Designing an antibody against the N-terminal domain of RimO

A glutamate sits at the centre of this site, on a helix, with a heavy-chain loop of our starting antibody gathered around it. It belongs to the MTTase N-terminal domain of RimO, the ribosomal protein uS12 methylthiotransferase of Geobacter sulfurreducens. Every structure here is a prediction, and every verdict on binding is computed from those structures rather than measured.

Here is the target: EKVSMVSLGCPKNLVDAEVMLGRLAKDRYEITTDEREADIIIVNTCSFIKEAKQESIDTILDLADRKQDGRCRLLIVTGCLPQRYQEELARELPEVDIFVGTGDYPRIAEIIEEKSS

And here is the starting antibody Fv: VH: QVQLVQSGAEVKKPGSSVKVSCKASGGTFRSYIFSWVRQAPGQGLEYLGYIALLFDIIRYNQKFKGRVTITADKSTSTAYMELSSLRSEDTAVYYCARDEEGDEGGGYFYYWGQGTMVTVSS VL: DVVMTQSPLSLPVTLGQPASISCRSSQSLLKFDGDIMLYWFQQRPGQSPRRLIYKASNRDSGVPDRFSGSGSGTDFTLKISRVEAEDVGVYYCMQSLYSPNTFGQGTKLEIK

The predicted pose of the binder on its target:
């Protein structure tokens, strides 16, 4: 399966994105930069300021369209936004399949496997 | 005892716009999702879009591309749907609906307004 | 858009007899977390729609237990075990997994 990651916001998010990509590449996943070819899309978010929160939400909505016009079967939102707002986000963003908080980055491959049935 | 009370019936000419209001009472307004659905006479239900108020998310059915605008005024607990460039086929009853409280429930389309008849005729 | 197809579109039923309404989606409505994003609504004559069933099989509070929903994937059924006069109306299925939300054509239930 192909995984694409879109990382938003601060330098810490870039480091966290590299950790998650490293874990996924070590497992059975192929990393791609083409969201239209990805089976799994991960949006790594920041929520510390209003502009970053809105950018994160806009990006999630844009990438959710890949579930109908692309190959996306799993849309995953990671980072600060779900760390703080997971339950509320799940209600307002039904297109998102998995929310992963900042403490769970090292387990990203396991989380995907556990929830894939 | 959540109630959604919509504005009254309207008769409009082709090419004009209509703005339907949906006032919520009996609960907090700010964290809920308000959806809009219409029903042409003798026809089924058709989804228009929603506004989700906690994160200010607005999504539209692309069928209405640029003609529908959904907004809300948190100070008056009122959601709005405006449909522009009206045509005779836009004649319908327009409904607002709100999601259920809590995450363990069913979510969407739980509370419904009484409907607003919009008639477009020349 | 996900196409929702109901069958039958007109359903005359004798009081006290069972009724069954089919709904088929053009795509699976099974969400990754196991929820099935299929809903049933009842619209009595002259009234707003009322949600009956959420997530395929969960009956809303205040909905009589003679109503039940079932199905998975793309095939769904609303059953009424014993039809009563108050059940007259139009029944709609709806999916909420894909944008835009889409409704079936409706099934008009009438007492013969």
């Amino acid at each position: 399966e192909k995984v694409s990651m879109v990382s938003l916001g601060c330098p810490k998010n870039l480091v966290d994105a590299e950790v998650m990509l490293g874990r996924l590449a070590k497992d059975r996943y192929e990393i791609t930069t083409d969201e239209r070819e990805a089976d799994i899309i991960i949006v790594n978010t920041c929520s510390f300021i209003k502009e970053a929160k809105q950018e994160s939400i806009d990006t999630i909505l844009d990438l959710a369209d890949r579930k109908q016009d692309g190959r996306c079967r799993l849309l995953i939102v990671t980072g600060c936004l779900p760390q703080r707002y997971q339950e509320e986000l799940a209600r307002e963003l039904p297109e998102v399949d998995i929310f992963v908080g900042t403490g769970d980055y090292p387990r990203i491959a396991e989380i995907i496997e556990e929830k894939s049935s | 005892q959540v109630q959604l009370v919509q504005s009254g019936a309207e008769v409009k000419k082709p090419g004009s716009s209509v703005k339907v209001s949906c006032k919520a009472s009996g609960g907090t307004f700010r964290s809920y999702i308000f959806s809009w659905v219409r029903q042409a006479p003798g026809q089924g239900l058709e989804y228009l879009g929603y506004i989700a108020l906690l994160f200010d998310i607005i999504r539209y059915n692309q069928k209405f591309k640029g003609r529908v605008t959904i907004t809300a005024d948190k100070s008056t607990s009122t959601a709005y749907m405006e449909l522009s460039s009206l045509r005779s086929e836009d004649t319908a009853v327009y409904y607002c609906a709100r999601d259920e409280e809590g995450d363990e429930g069913g979510g969407y389309f739980y509370y419904w307004g009484q409907g607003t008849m919009v008639t477009v005729s020349s | 858009d996900v196409v929702m197809t109901q069958s039958p579109l007109s359903l005359p039923v004798t009081l006290g007899q069972p009724a069954s309404i089919s709904c088929r989606s053009s795509q699976s409505l099974l969400k990754f977390d196991g929820d099935i994003m299929l809903y049933w609504f009842q619209q009595r004559p002259g009234q707003s729609p009322r949600r009956l069933i959420y997530k395929a099989s969960n009956r809303d509070s205040g909905v009589p237990d003679r109503f039940s929903g079932s199905g998975s994937g793309t095939d769904f059924t609303l059953k009424i075990s014993r039809v009563e006069a108050e059940d007259v109306g139009v029944y709609y299925c709806m999916q909420s997994l894909y944008s835009p939300n889409t409704f079936g054509q409706g099934t008009k239930l009438e007492i013969k």

Antibody residues carry H: or L: for the heavy or light chain, numbered sequentially along each, and target residues have no prefix. Our glutamate is Glu92. Each round mutates the current lead, initially the starting design, and is judged against it.

We begin with H:Ala52 to Arg, H:Ile57 to Arg and H:Tyr108 to Val. The alanine rests on Glu92, the isoleucine on Ile57, Leu61, Glu92 and Leu93, and the tyrosine meets Pro94 and hydrogen-bonds to the Arg91 backbone. The variant is predicted to bind far worse. The model cannot place it reliably; perhaps the long arginines crowd the space around Glu92.

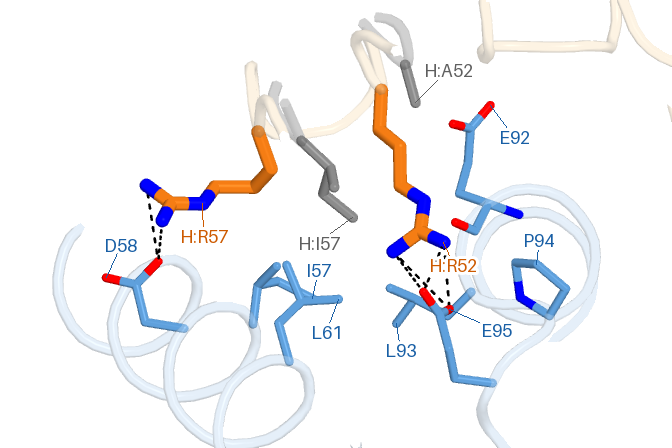
H:Ile57 to Arg and H:Ala52 to Arg near Ile57, Leu61 and Glu92, with old side chains gray, new ones orange and target residues blue. In every panel, a dashed line is a polar contact in that particular model; some don't hold up in repeat predictions, and the text doesn't count them.

Round two takes L:Phe32 to Arg, replacing a ring that lies against Leu74, Asp97, Ile98, Lys115 and Ser116. This is expected to hurt. No dependable complex emerges, but a positive charge plausibly suits neither the hydrophobic residues nor the lysine.

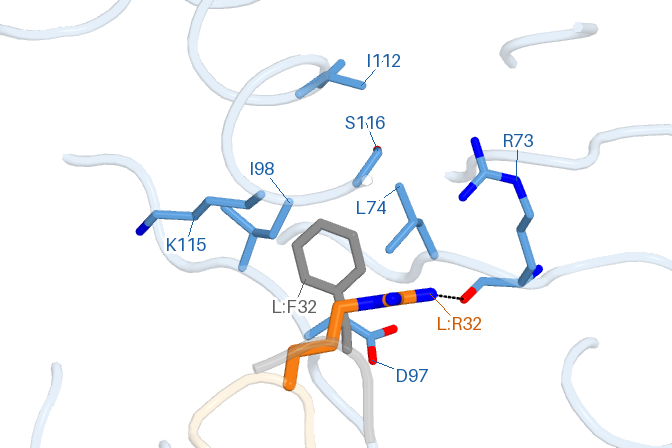
L:Phe32 to Arg beside Leu74, Asp97, Ile98 and Lys115.

Next comes H:Ile57 to Leu, at the contact with Ile57, Leu61, Glu92 and Leu93. It is computed to be unfavorable. Leucine keeps only Ile57, and although the H:Ser31 backbone gains a hydrogen bond to Arg91, H:Leu54 and H:Phe55 lose their backbone bonds to Glu92. Moving the side chain's branch point may unsettle the loop.

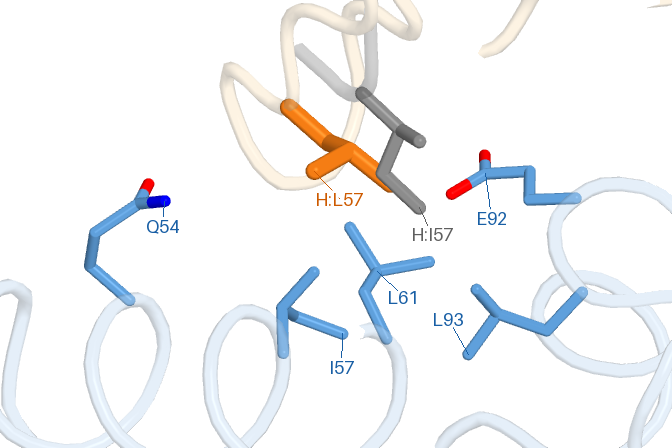
H:Ile57 to Leu among Ile57, Leu61, Glu92 and Leu93.

Round four is H:Leu54 to Phe. The leucine touches Glu88 and bonds to Glu92 through its backbone. This design is predicted to bind far better and becomes the current lead. Phenylalanine keeps those contacts and reaches Tyr85, while H:Leu53 gains a backbone bond to Glu92. Ring against ring probably seats the loop more firmly.

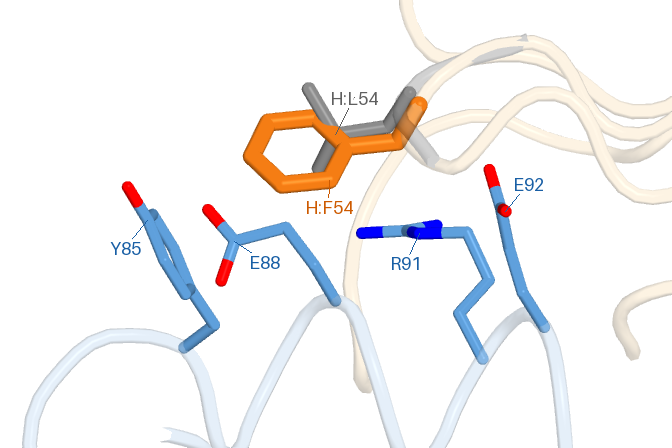
H:Leu54 to Phe with Tyr85, Glu88 and Glu92.

Round five combines H:Ser31 to Phe, H:Phe54 to Asp and H:Arg59 to His. The serine grazes Arg91 and Glu92, the phenylalanine covers Tyr85 and Glu88, and the arginine lies on Leu61 and forms salt bridges with Asp65 and Glu95. By the model, the result is far less likely to bind. Its placement is uncertain, though removing a positive charge and adding a negative one seems ill suited to this acidic surface.

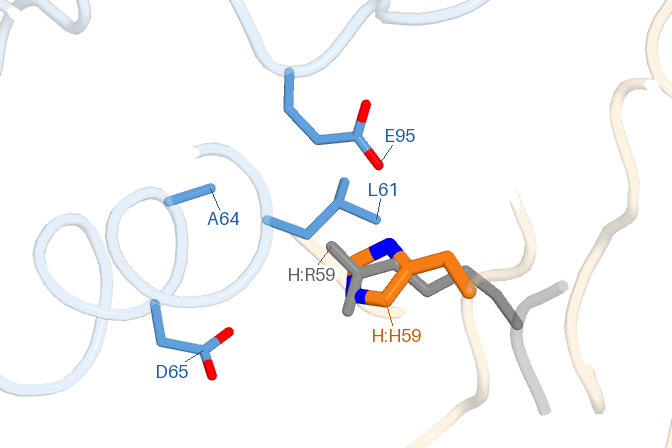
H:Arg59 to His facing Leu61, Asp65 and Glu95.

Now consider H:Phe55 to Tyr. The existing ring contacts Lys53, Ile57, Tyr85, Glu88, Leu89 and Glu92. Adding a hydroxyl is predicted to be very harmful. Tyrosine keeps the backbone bond to Glu92 but packs only against Leu81 and Leu89. H:Leu53 loses its bond to Glu92, and the salt bridges from H:Arg59 to Asp65 and H:Asp103 to Arg91 disappear. Presumably the polar tip fits this largely hydrophobic pocket poorly and shifts the antibody.

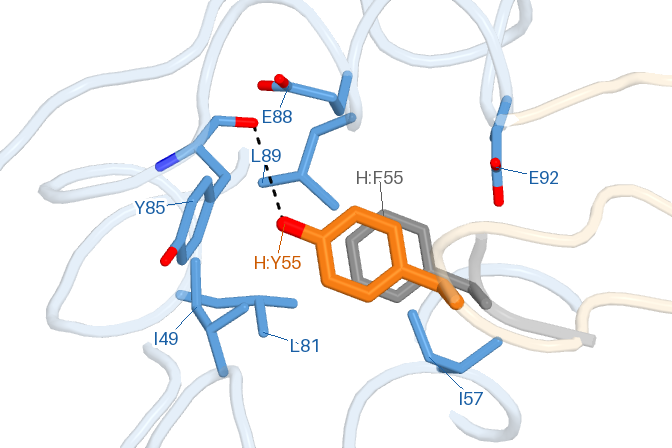
H:Phe55 to Tyr among Ile57, Leu81, Tyr85 and Leu89.

Round seven brings H:Ser31 to Thr, H:Ile33 to Val and H:Ala52 to Gly. The serine brushes Arg91 and Glu92, the isoleucine presses on both, and the alanine meets Glu92. The set is predicted to be harmless, without gain, and is not kept. Valine retains Arg91, while threonine skims Arg91 and glycine skims Glu92. L:Lys31 loses its hydrogen bond to the Pro94 backbone, and H:Asp99 takes over the Arg91 salt bridge from H:Asp103, possibly softening the losses.

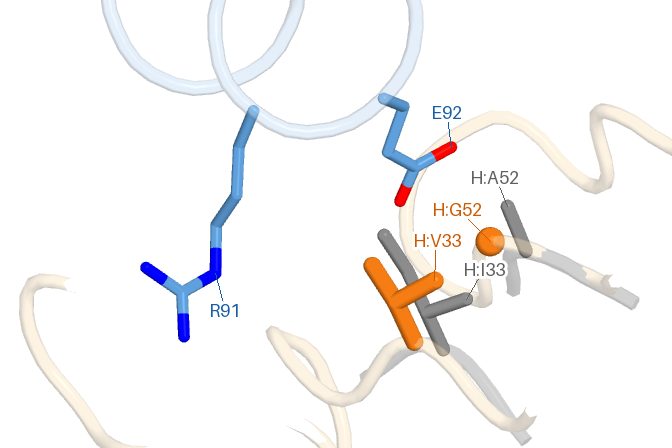
H:Ile33 to Val and H:Ala52 to Gly beside Arg91 and Glu92.

Round eight, H:Tyr32 to Ser, replaces a residue with no consistent target contact. It is computed to be neutral, and the current lead stays. Serine makes no lasting contact either, which is probably why.

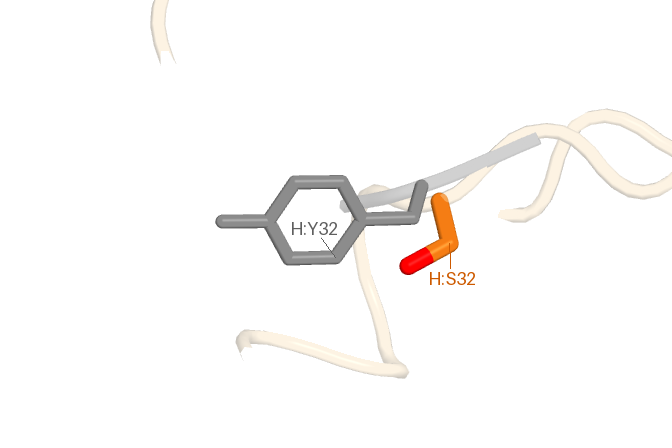
H:Tyr32 to Ser, with no target residue near enough to draw.

Round nine joins H:Tyr108 to Leu, L:Phe32 to Tyr and L:Tyr98 to Val. The old residues touch, respectively, Arg91 and Pro94, the patch around Ile98, and Gln68. Predicted binding is about unchanged, so we leave these behind. Leucine and valine make no steady contact, and the L:Lys31 bond to Pro94 goes. The new tyrosine lies on Asp97, Ile98 and Lys115, adding a backbone bond to that lysine, and H:Ile57 picks up Glu92. The lost contacts may be dispensable, or offset by these gains.

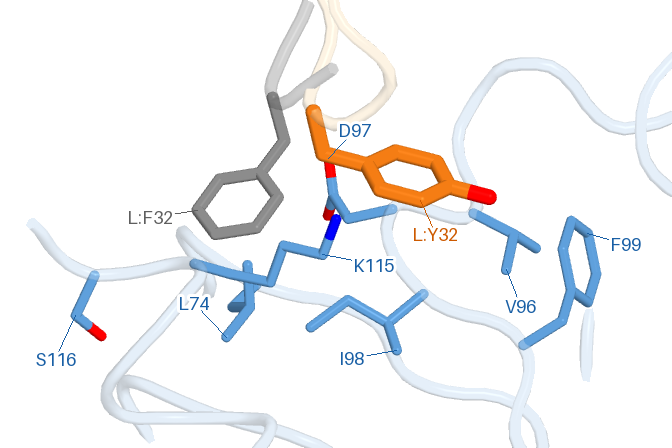
L:Phe32 to Tyr near Asp97, Ile98 and Lys115.

In round ten we have H:Ala52 to Gly, H:Ile57 to Thr and H:Tyr108 to Thr. The alanine touches Glu92, the isoleucine Ile57, Leu61 and Leu93, and the tyrosine Arg91 and Pro94. The combination is expected to help, and all three enter the current lead. H:Thr57 sits against Ile57, Leu61 and Glu92 and hydrogen-bonds to the glutamate, which glycine only grazes. H:Thr108 has no regular partner, L:Lys31 loses its Pro94 bond, and H:Asp103 gives up both its Arg91 bridge and its closeness to the like-charged Glu87. The new hydrogen bond is a plausible cause, but no mutation is tested alone.

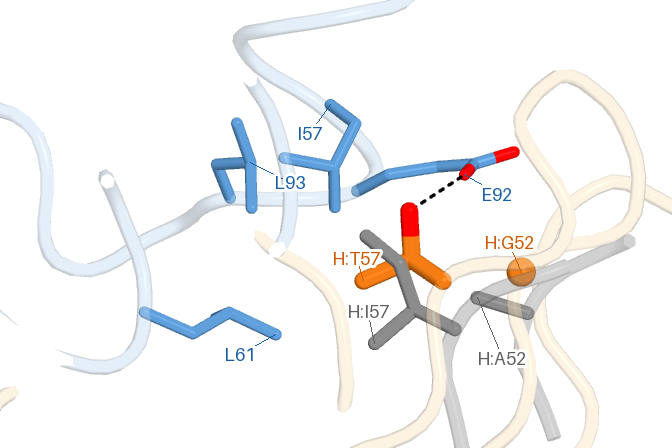
H:Ile57 to Thr and H:Ala52 to Gly with Ile57, Leu61 and Glu92.

Then comes H:Asp103 to Ile, at a residue now just brushing Arg91. This is expected to make little difference and is not adopted. Isoleucine leans on Glu87, apparently a contact of little value.

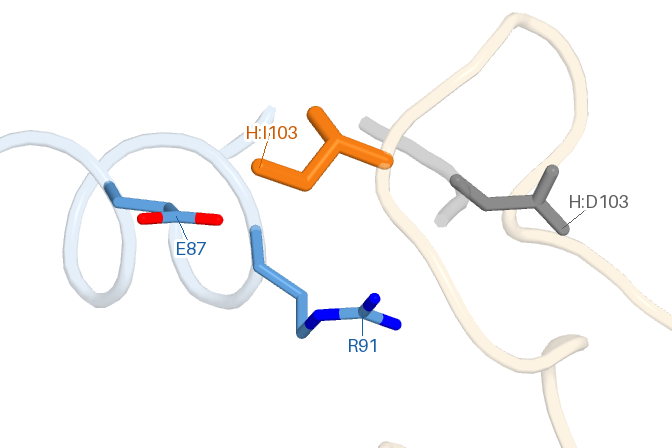
H:Asp103 to Ile near Glu87 and Arg91.

Round twelve tries H:Ile33 to Val, L:Lys31 to Arg and L:Ser99 to Gln. The isoleucine rests on Arg91 and Glu92; the lysine skims Pro94, Val96 and Asp97, and the serine Gln68 and Glu95. By the model, binding is about as likely as before, and the current lead stands. Valine keeps its partners, while arginine finds no stable one. Glutamine meets Pro94 and Glu95 and bonds to Gln68 through its backbone, but L:Tyr98 leaves Gln68, perhaps an even trade.

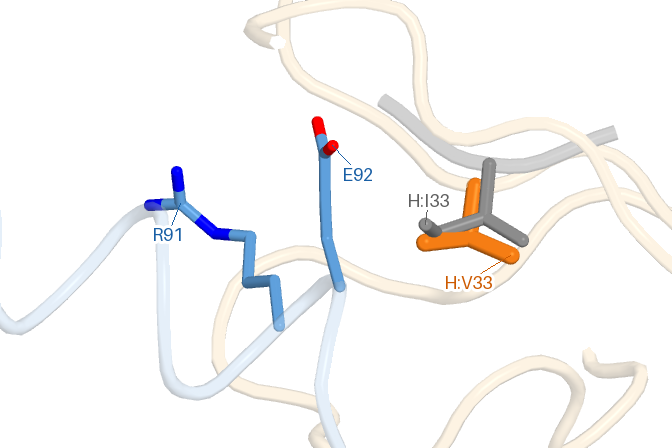
H:Ile33 to Val beside Arg91 and Glu92.

Round thirteen is H:Arg59 to Tyr, replacing the residue that lies across Leu61 and pairs with Asp65 and Glu95. It is computed to be strongly unfavorable. Tyrosine retains only Leu61, which H:Thr57 loses. New light-chain contacts with Lys67 and Glu95 seemingly cannot replace the salt bridges.

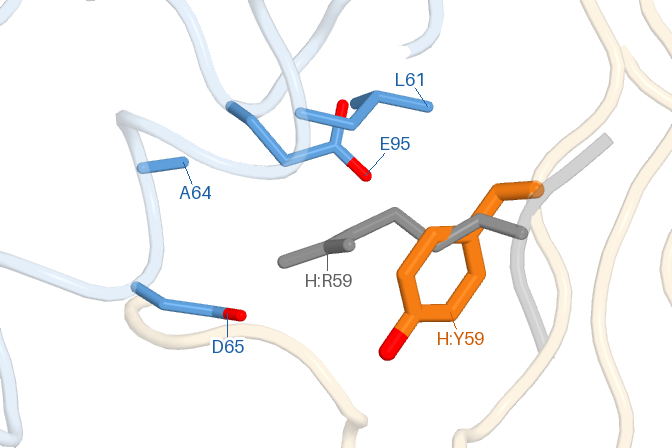
H:Arg59 to Tyr facing Leu61, Asp65 and Glu95.

Round fourteen makes H:Phe55 to Asn, H:Gly105 to Leu and H:Gly106 to Trp. The ring sits among Ile57, Tyr85, Glu88, Leu89 and Glu92, and the glycines lightly touch Arg91 and Pro94. The variant is predicted to bind much worse, and the model gives no trustworthy arrangement. An emptied pocket, new bulk in place of the glycines, or both could be responsible.

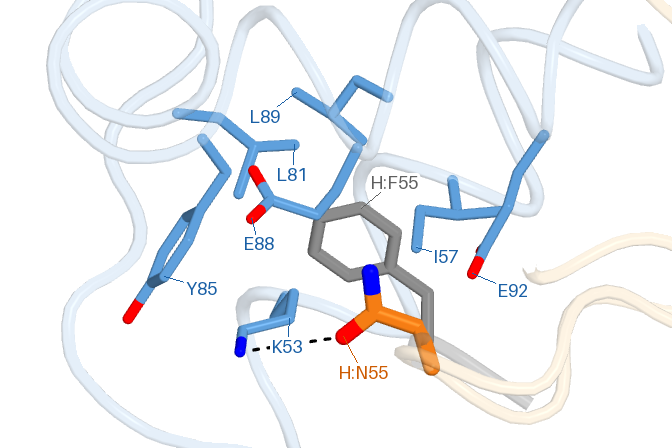
H:Phe55 to Asn among Ile57, Tyr85, Leu89 and Glu92.

Round fifteen groups H:Ile33 to Val, H:Leu53 to Ile and L:Lys31 to Arg. The isoleucine contacts Arg91 and Glu92, the leucine's backbone bonds to Glu92, and the lysine skirts the loop around Pro94. These are predicted to be harmless but no help, and are dropped. Valine keeps Glu92, arginine has no steady contact, and the L:Ser99 backbone gains a bond to Gln68. H:Ile53 preserves the Glu92 bond, presumably because it comes from the main chain.

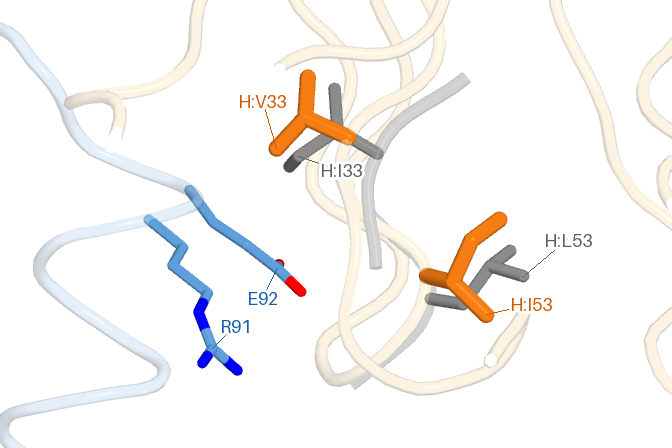
H:Ile33 to Val and H:Leu53 to Ile with Arg91 and Glu92.

Round sixteen takes H:Tyr32 to Trp, H:Ile33 to Gln and H:Thr57 to Asn. The tyrosine grazes Glu92, the isoleucine rests on Arg91 and Glu92, and the threonine touches Ile57 and Leu61 while bonding to Glu92. This is expected to hurt a great deal. Tryptophan and glutamine make only glancing contact, and asparagine keeps just Ile57. A looser hold around Glu92 is the likely cause, though we cannot single out one mutation.

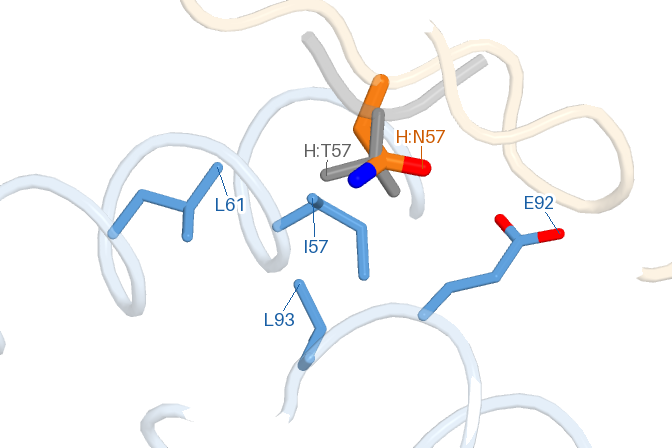
H:Thr57 to Asn near Ile57, Leu61 and Glu92.

The best design overall is therefore the one from round ten, carrying H:Ala52 to Gly, H:Leu54 to Phe, H:Ile57 to Thr and H:Tyr108 to Thr. It is predicted to bind far better than the start, with a confidently modelled interface.

Here is its sequence: VH: QVQLVQSGAEVKKPGSSVKVSCKASGGTFRSYIFSWVRQAPGQGLEYLGYIGLFFDTIRYNQKFKGRVTITADKSTSTAYMELSSLRSEDTAVYYCARDEEGDEGGGTFYYWGQGTMVTVSS VL: DVVMTQSPLSLPVTLGQPASISCRSSQSLLKFDGDIMLYWFQQRPGQSPRRLIYKASNRDSGVPDRFSGSGSGTDFTLKISRVEAEDVGVYYCMQSLYSPNTFGQGTKLEIK

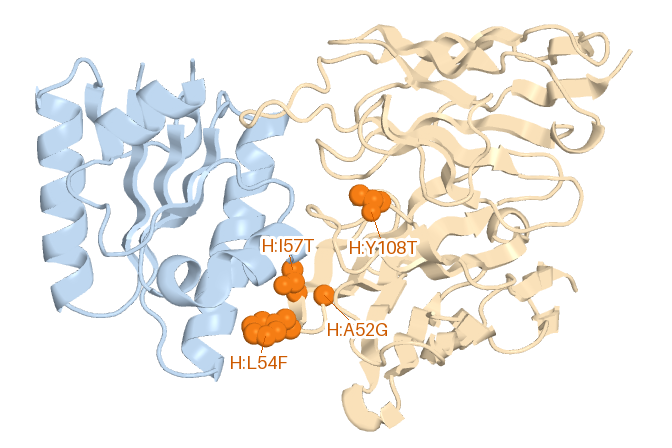
The final complex, with the target pale blue, the antibody pale orange and side chains that differ from the start as orange spheres.

So what does this target want? The predictions favor a heavy-chain CDR2 loop that holds Glu92 through the backbone of H:Leu53, H:Phe54 and H:Phe55. They favor an aromatic ring at H:54 reaching Tyr85, phenylalanine at H:55 against Ile57 and Leu89, and arginine at H:59 pairing with Asp65 and Glu95. At H:57 they appear to prefer a side chain branched close to the backbone, with threonine also offering a hydrogen bond. At L:32, an aromatic ring seems to suit the patch around Ile98.

The model leaves more freedom at H:103, H:108 and L:31, and accepts valine at H:33. It disfavors a polar group at H:55, leucine at H:57, arginine at L:32 and giving up the positive charge at H:59.